Client: The target is a helix-turn-helix protein from Enterobacterales, possibly a single domain of it.

Its sequence is: MNDINEKLGLFLRNERILNSLSGAELAEILNISQQQVSRYERGQHNFTVKFLIFYCKALHISLDKLITHVFLSESDIEFNAIYTTKFRAVELENSINNNK

The starting minibinder, 93 residues long, is: MSLEDIAEELFEIVQEQDEDMKEKVAEKLSEIIEILEEDGNESDSVHEMLILAEAIRSLILEHGIEDEVLIRRARKLIALIRNYLRKVKERNQ

What is the site like?

Consultant: It is mostly a hydrophobic helical surface, including target I4, V49, I53, L63, I67 and F71, with polar N5, N46 and D64 alongside. The binder faces it with helices 3 and 4. All the structures and binding effects here, however reasonable, are computed rather than measured.

Client: With the starting design as the reference, what does the mutation E54K in helix 3 do?

Consultant: It is predicted to destabilize the complex. Binder E54 rests against target V49, whereas the lysine candidate has no reliable pose. The charge reversal may be responsible, but E54 has no salt bridge to the target to support that explanation.

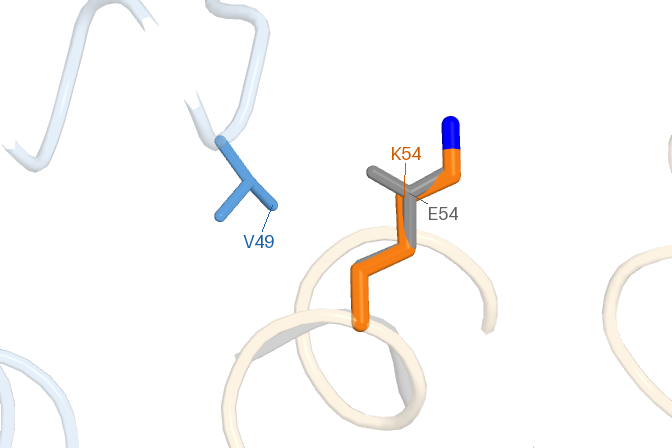
E54K is overlaid on the reference pose near target V49, with the old side chain gray, the new one orange and target residues blue. Here and below, any dashes link polar atoms that lie close in one sampled model; the discussion ignores those that don't recur across predictions.

Client: What about D44S, also in helix 3?

Consultant: Predicted binding is improved, and this candidate becomes the reference. Binder D44 sits close to another negative charge, target D3. The neutral serine only grazes target N2, D3 and I4, so the benefit probably comes from relieving repulsion.

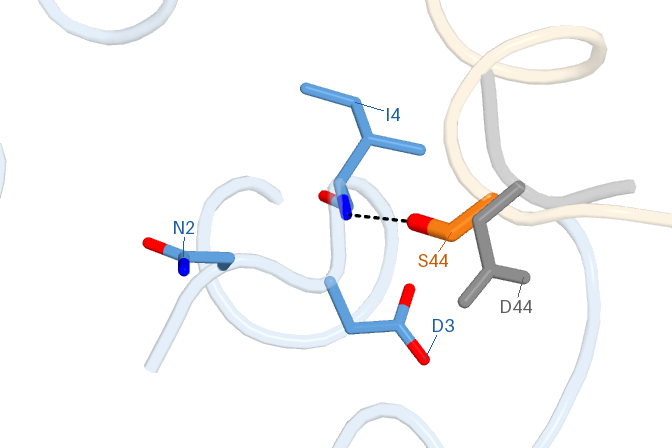
D44S is shown with target N2, D3 and I4.

Client: How does the helix 3 pair E54I/S58D fare?

Consultant: It scores far below the reference. Beforehand, binder E54 leans on target V49, and S58 brushes target I53 and L63. Afterwards there is no dependable pose to inspect. An aspartate beside those hydrophobic residues could be costly to strip of water, but neither mutation can be blamed alone.

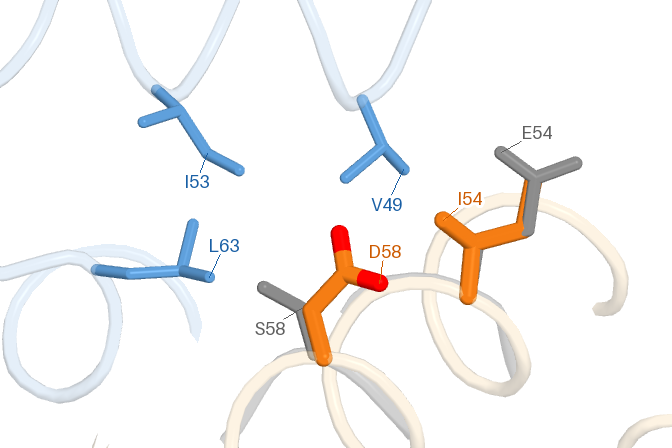
E54I/S58D is overlaid on the reference pose beside target V49, I53 and L63.

Client: And E48L, in the same helix?

Consultant: That candidate is a much poorer predicted binder. Binder E48 lies against target I4 and F71, which might seem to invite leucine, yet the mutant's placement becomes uncertain. Perhaps glutamate suits the spot because its carbon stem can pack while its charged tip stays in water.

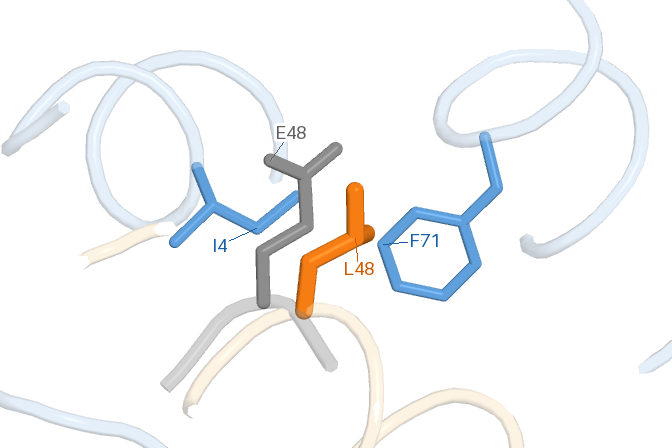
E48L appears with target I4 and F71.

Client: What happens with E42K/S58I, in a loop and helix 3 respectively?

Consultant: The pair is predicted to stabilize the complex, and both mutations join D44S in the reference. Where serine hardly reaches target I53 and L63, binder I58 nestles against both. Position 42 makes no lasting target contact with either side chain. Added hydrophobic packing is the likelier cause, though a contribution from the charge change cannot be excluded.

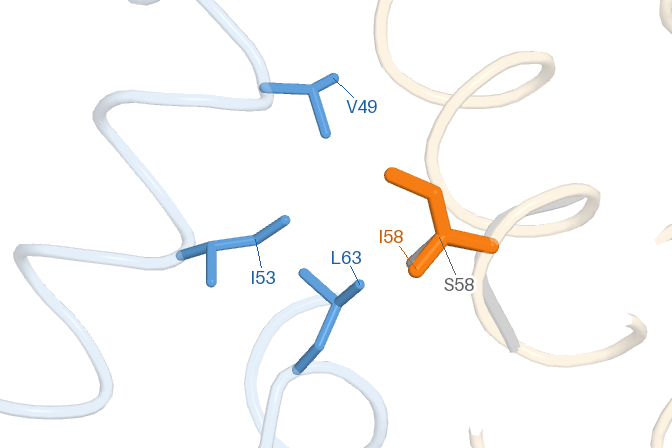
S58I is shown near target V49, I53 and L63, with the old binder overlaid on the new pose.

Client: What does R73S do in helix 4?

Consultant: Predicted binding is greatly improved, so R73S is carried into the reference. Binder R73 forms a salt bridge with target D64, hydrogen-bonds to T68 and contacts I67, while serine merely skims target I67 and L72. However, the pose shifts. Binder R72 now lies against target L72 and hydrogen-bonds to its backbone, and binder H47 loses contact with target I4. The long arginine at 73, despite its attractive contacts, may hold the binder away from a more favorable arrangement.

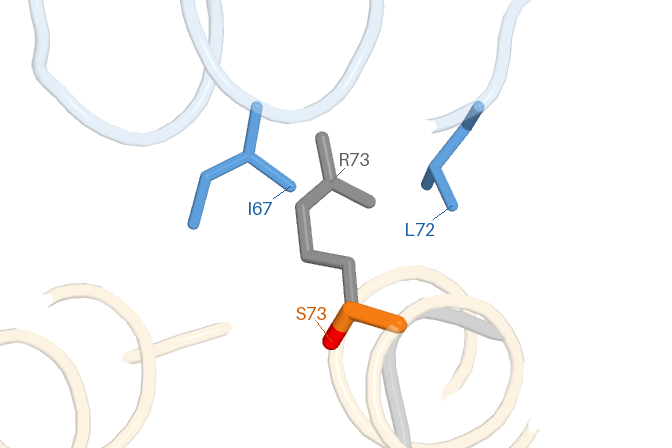
R73S is shown near target I67 and L72, with the old binder overlaid on the new pose.

Client: How about L52I in the binder's helix 3?

Consultant: It scores below the reference. Both side chains meet target F71, so the contacts do not explain the difference. Isoleucine branches nearer the backbone and may fit the aromatic ring less comfortably.

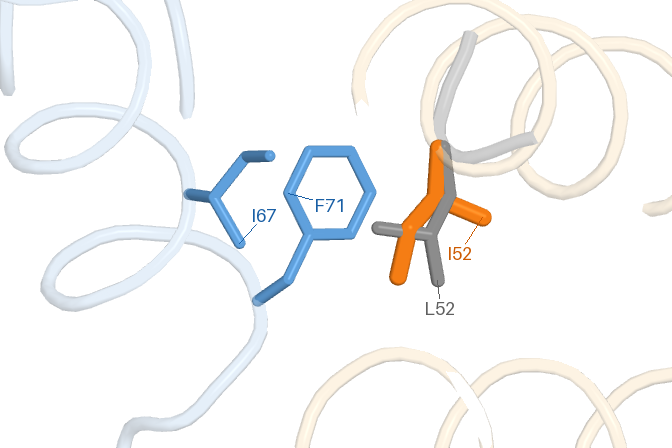
Binder L52I is drawn with target I67 and F71.

Client: What is the effect of F11V in helix 1?

Consultant: Predicted binding is essentially unchanged, and the reference stays. Neither phenylalanine nor valine holds a steady contact with the target, which may be why losing the ring matters little.

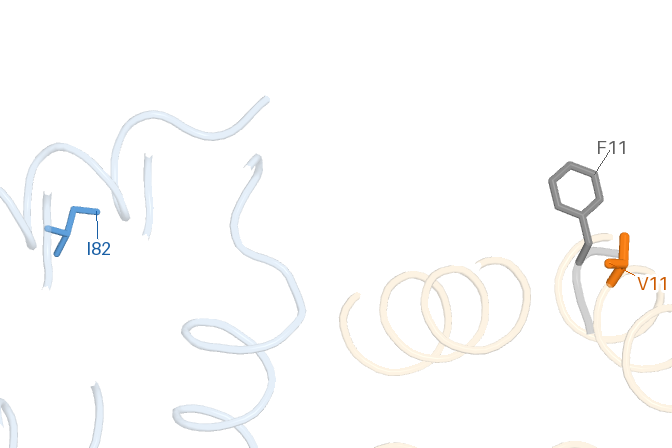
F11V is shown with target I82.

Client: And F11I?

Consultant: It scores about level with the reference, which keeps F11. Isoleucine also makes no persistent target contact, suggesting that this position contributes little to the interface.

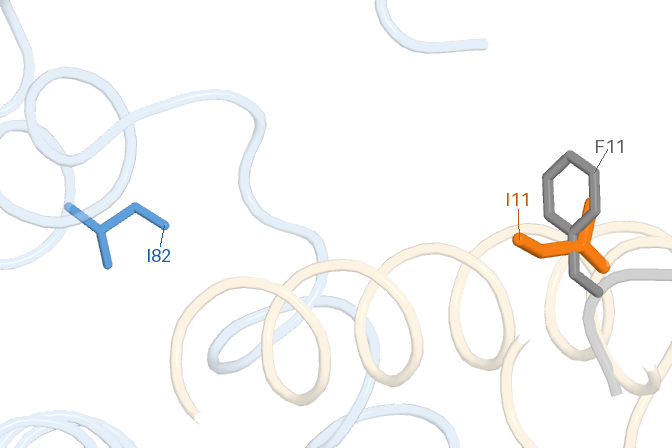
F11I is shown with target I82.

Client: What comes of I51M/L59F, both in helix 3?

Consultant: The combination is predicted to destabilize the complex severely. Binder I51 touches target V49 and F71, while methionine keeps F71 and trades V49 for L8 and F47. Binder L59 touches target L63 and D64, while phenylalanine keeps L63 and trades D64 for I53 and I67.

The pose moves, bringing binder I58, H63 and V69 against target V49, I53 and D64 respectively. Meanwhile, binder H47 loses its hydrogen bond to the backbone of target F47, and binder A55 leaves target L63 and I67. The longer side chains seem to displace a close-fitting helix, although their separate effects are unresolved.

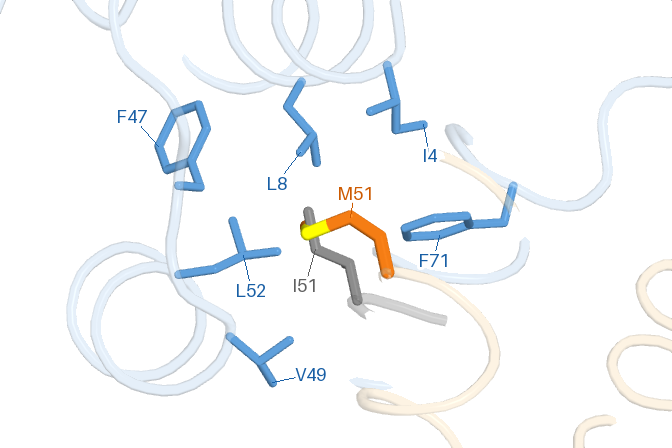
I51M is drawn among target I4, L8, F47, V49, L52 and F71.

Client: How does I58F in helix 3 compare?

Consultant: It is neither a better nor a poorer predicted binder to any clear degree, so I58 stays. In the current reference, isoleucine contacts target I53. Phenylalanine reaches both I53 and L63, with a shift in pose. There appears to be room for a ring, but no evident reward for it.

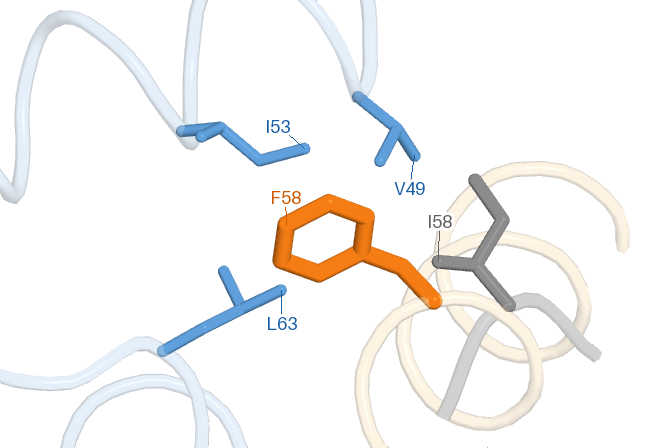
I58F appears beside target V49, I53 and L63.

Client: What about E54I/I78M, spanning helices 3 and 4?

Consultant: Predicted binding is reduced. Binder position 54 still meets target V49, and position 78 has no stable target contact before or after. Nearby packing is rearranged: binder I51 swaps target V49 for L52, and binder I58 swaps target I53 for L63. Binder L52 gains target I67, while binder A55 loses target L63. Every candidate replacing E54 has fallen short, which suggests keeping it, but I78M could also act through the binder's own fold.

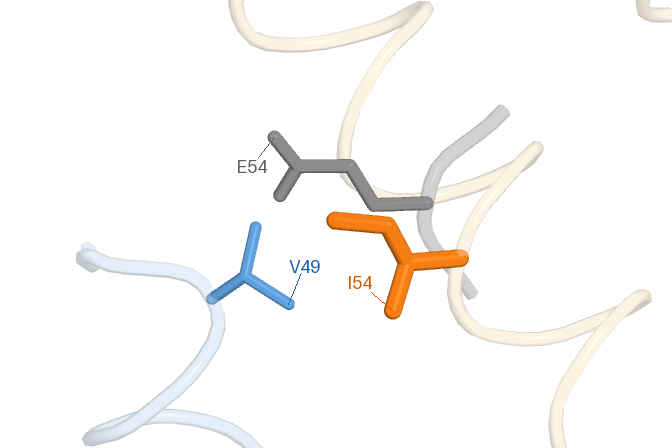
E54I is shown with target V49.

Client: And K76W in helix 4?

Consultant: This is a poorer predicted binder. Lysine only brushes target F71, L72 and D76, whereas tryptophan settles against target F71 and F79. However, the hydrogen bond from binder R72 to the backbone of target L72 disappears. The new aromatic packing apparently fails to repay the disturbance.

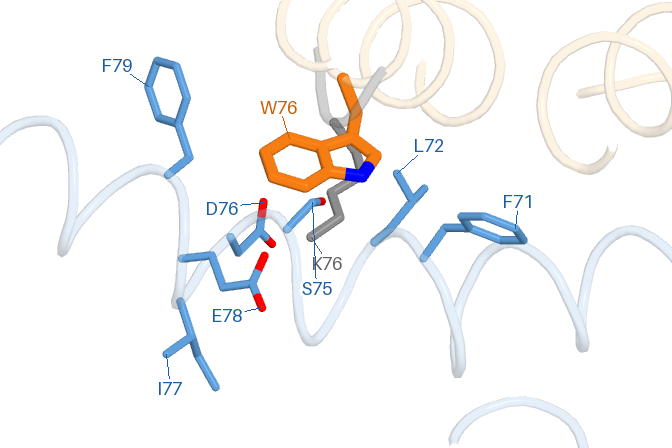
K76W is drawn with target F71, L72, D76, F79 and their neighbors.

Client: How does I56W/A79H, in helices 3 and 4, turn out?

Consultant: It scores far below the reference. Binder position 56 just grazes target I67 with either side chain, position 79 never engages the target steadily, and binder I58 gains target L63. These contacts do not account for the drop. The bulkier residues might strain the packing between the binder's own helices, and either could be responsible.

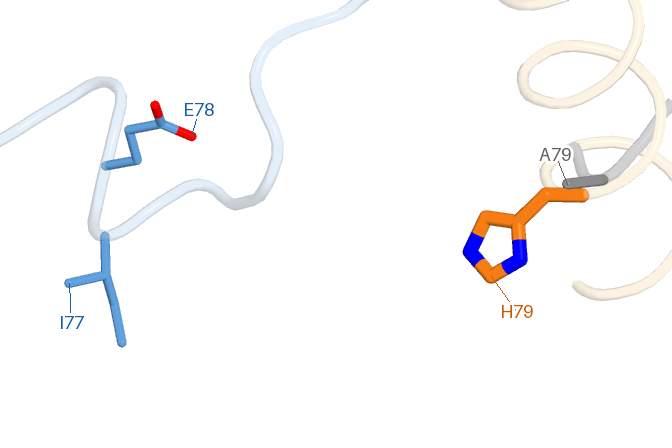
Binder A79H is shown with target I77 and E78.

Client: What does H47N do in helix 3?

Consultant: It is predicted to destabilize the complex. Binder H47 hydrogen-bonds to target N5 and the backbone of F47 while resting on N46. Asparagine makes only glancing contact with them, probably because it is too short to bridge the same partners. Elsewhere, binder L52, I58 and V69 gain target I67, L63 and T68 respectively, and binder A55 loses target L63.

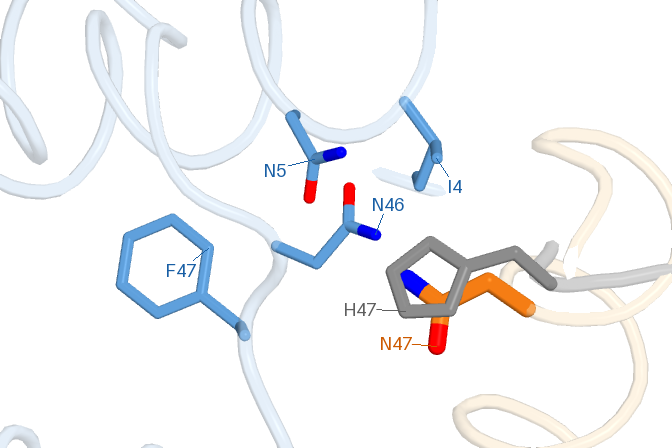
H47N appears with target I4, N5, N46 and F47.

Client: And H47S?

Consultant: Predicted binding is reduced here too. Serine loses the histidine's hydrogen bonds and scarcely reaches target I4. Binder I51 picks up target L52, and binder I58 moves from target I53 to L63. Both replacements suggest that polarity alone is insufficient without histidine's reach and shape.

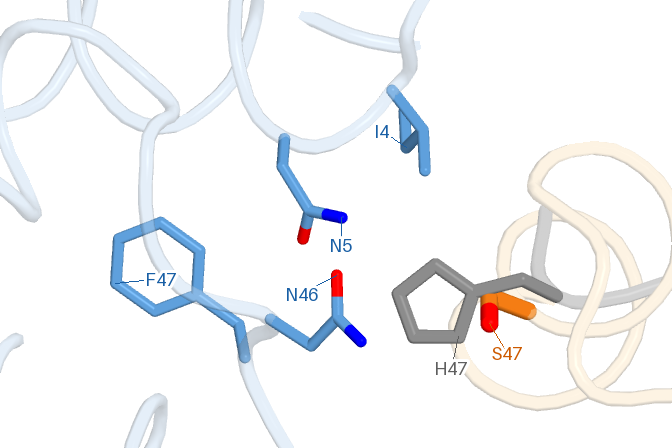
H47S appears with target I4, N5, N46 and F47.

Client: What is the result of I51F in helix 3?

Consultant: The candidate is a far poorer predicted binder. Phenylalanine retains isoleucine's contacts with target V49 and F71 and adds target L8 and L52. Binder I58 gains target V49, but binder A55 separates from target L63. The ring may prop the helix away from the surface, an interpretation that also fits I51M/L59F.

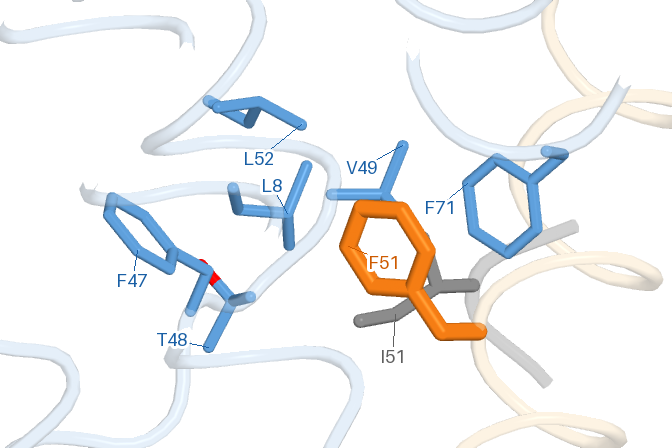
I51F is drawn among target L8, F47, T48, V49, L52 and F71.

Client: Which design comes out best overall?

Consultant: The reference carrying E42K/D44S/S58I/R73S does. It is a far better predicted binder than the start, and its interface is modelled with confidence.

Its sequence is: MSLEDIAEELFEIVQEQDEDMKEKVAEKLSEIIEILEEDGNKSSSVHEMLILAEAIRILILEHGIEDEVLIRSARKLIALIRNYLRKVKERNQ

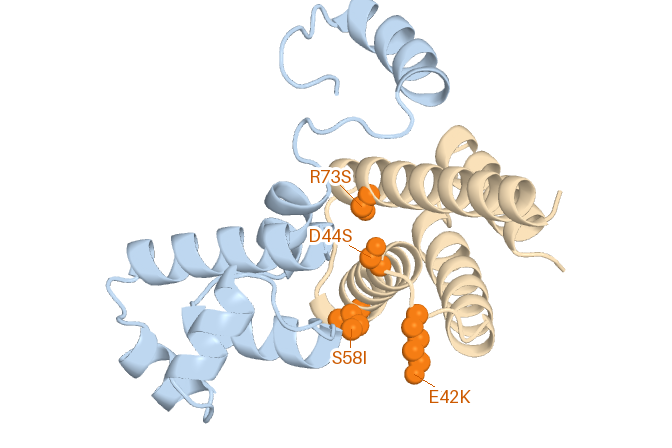
The whole final complex shows the target in pale blue and the binder in pale orange, with E42K/D44S/S58I/R73S as orange spheres.

Client: So what does this target want from a binder?

Consultant: The predictions favor a closely fitted hydrophobic face on helix 3. Binder I51 and L52 cover target F71, with I51 also meeting V49. The small binder A55 sits against target L63 and I67, and binder L59 meets target L63 and D64. Position 58 suits a hydrophobic residue, isoleucine or phenylalanine, against target I53.

Around that face, they favor histidine at 47 for hydrogen bonds to target N5 and the F47 backbone, and glutamates at 48 and 54 beside target I4 and V49. On helix 4, they prefer a small serine at 73, with binder R72 engaging target L72.

They argue against a negative charge at 44 near target D3, shorter side chains at 47, isoleucine at 52, and large aromatics at 51 or 76. Aspartate at 58 and extra bulk at 56, 59 or 79 are also suspect, though seen only in paired mutations. On this surface, an added contact often fails to improve predicted binding when it disturbs the surrounding fit.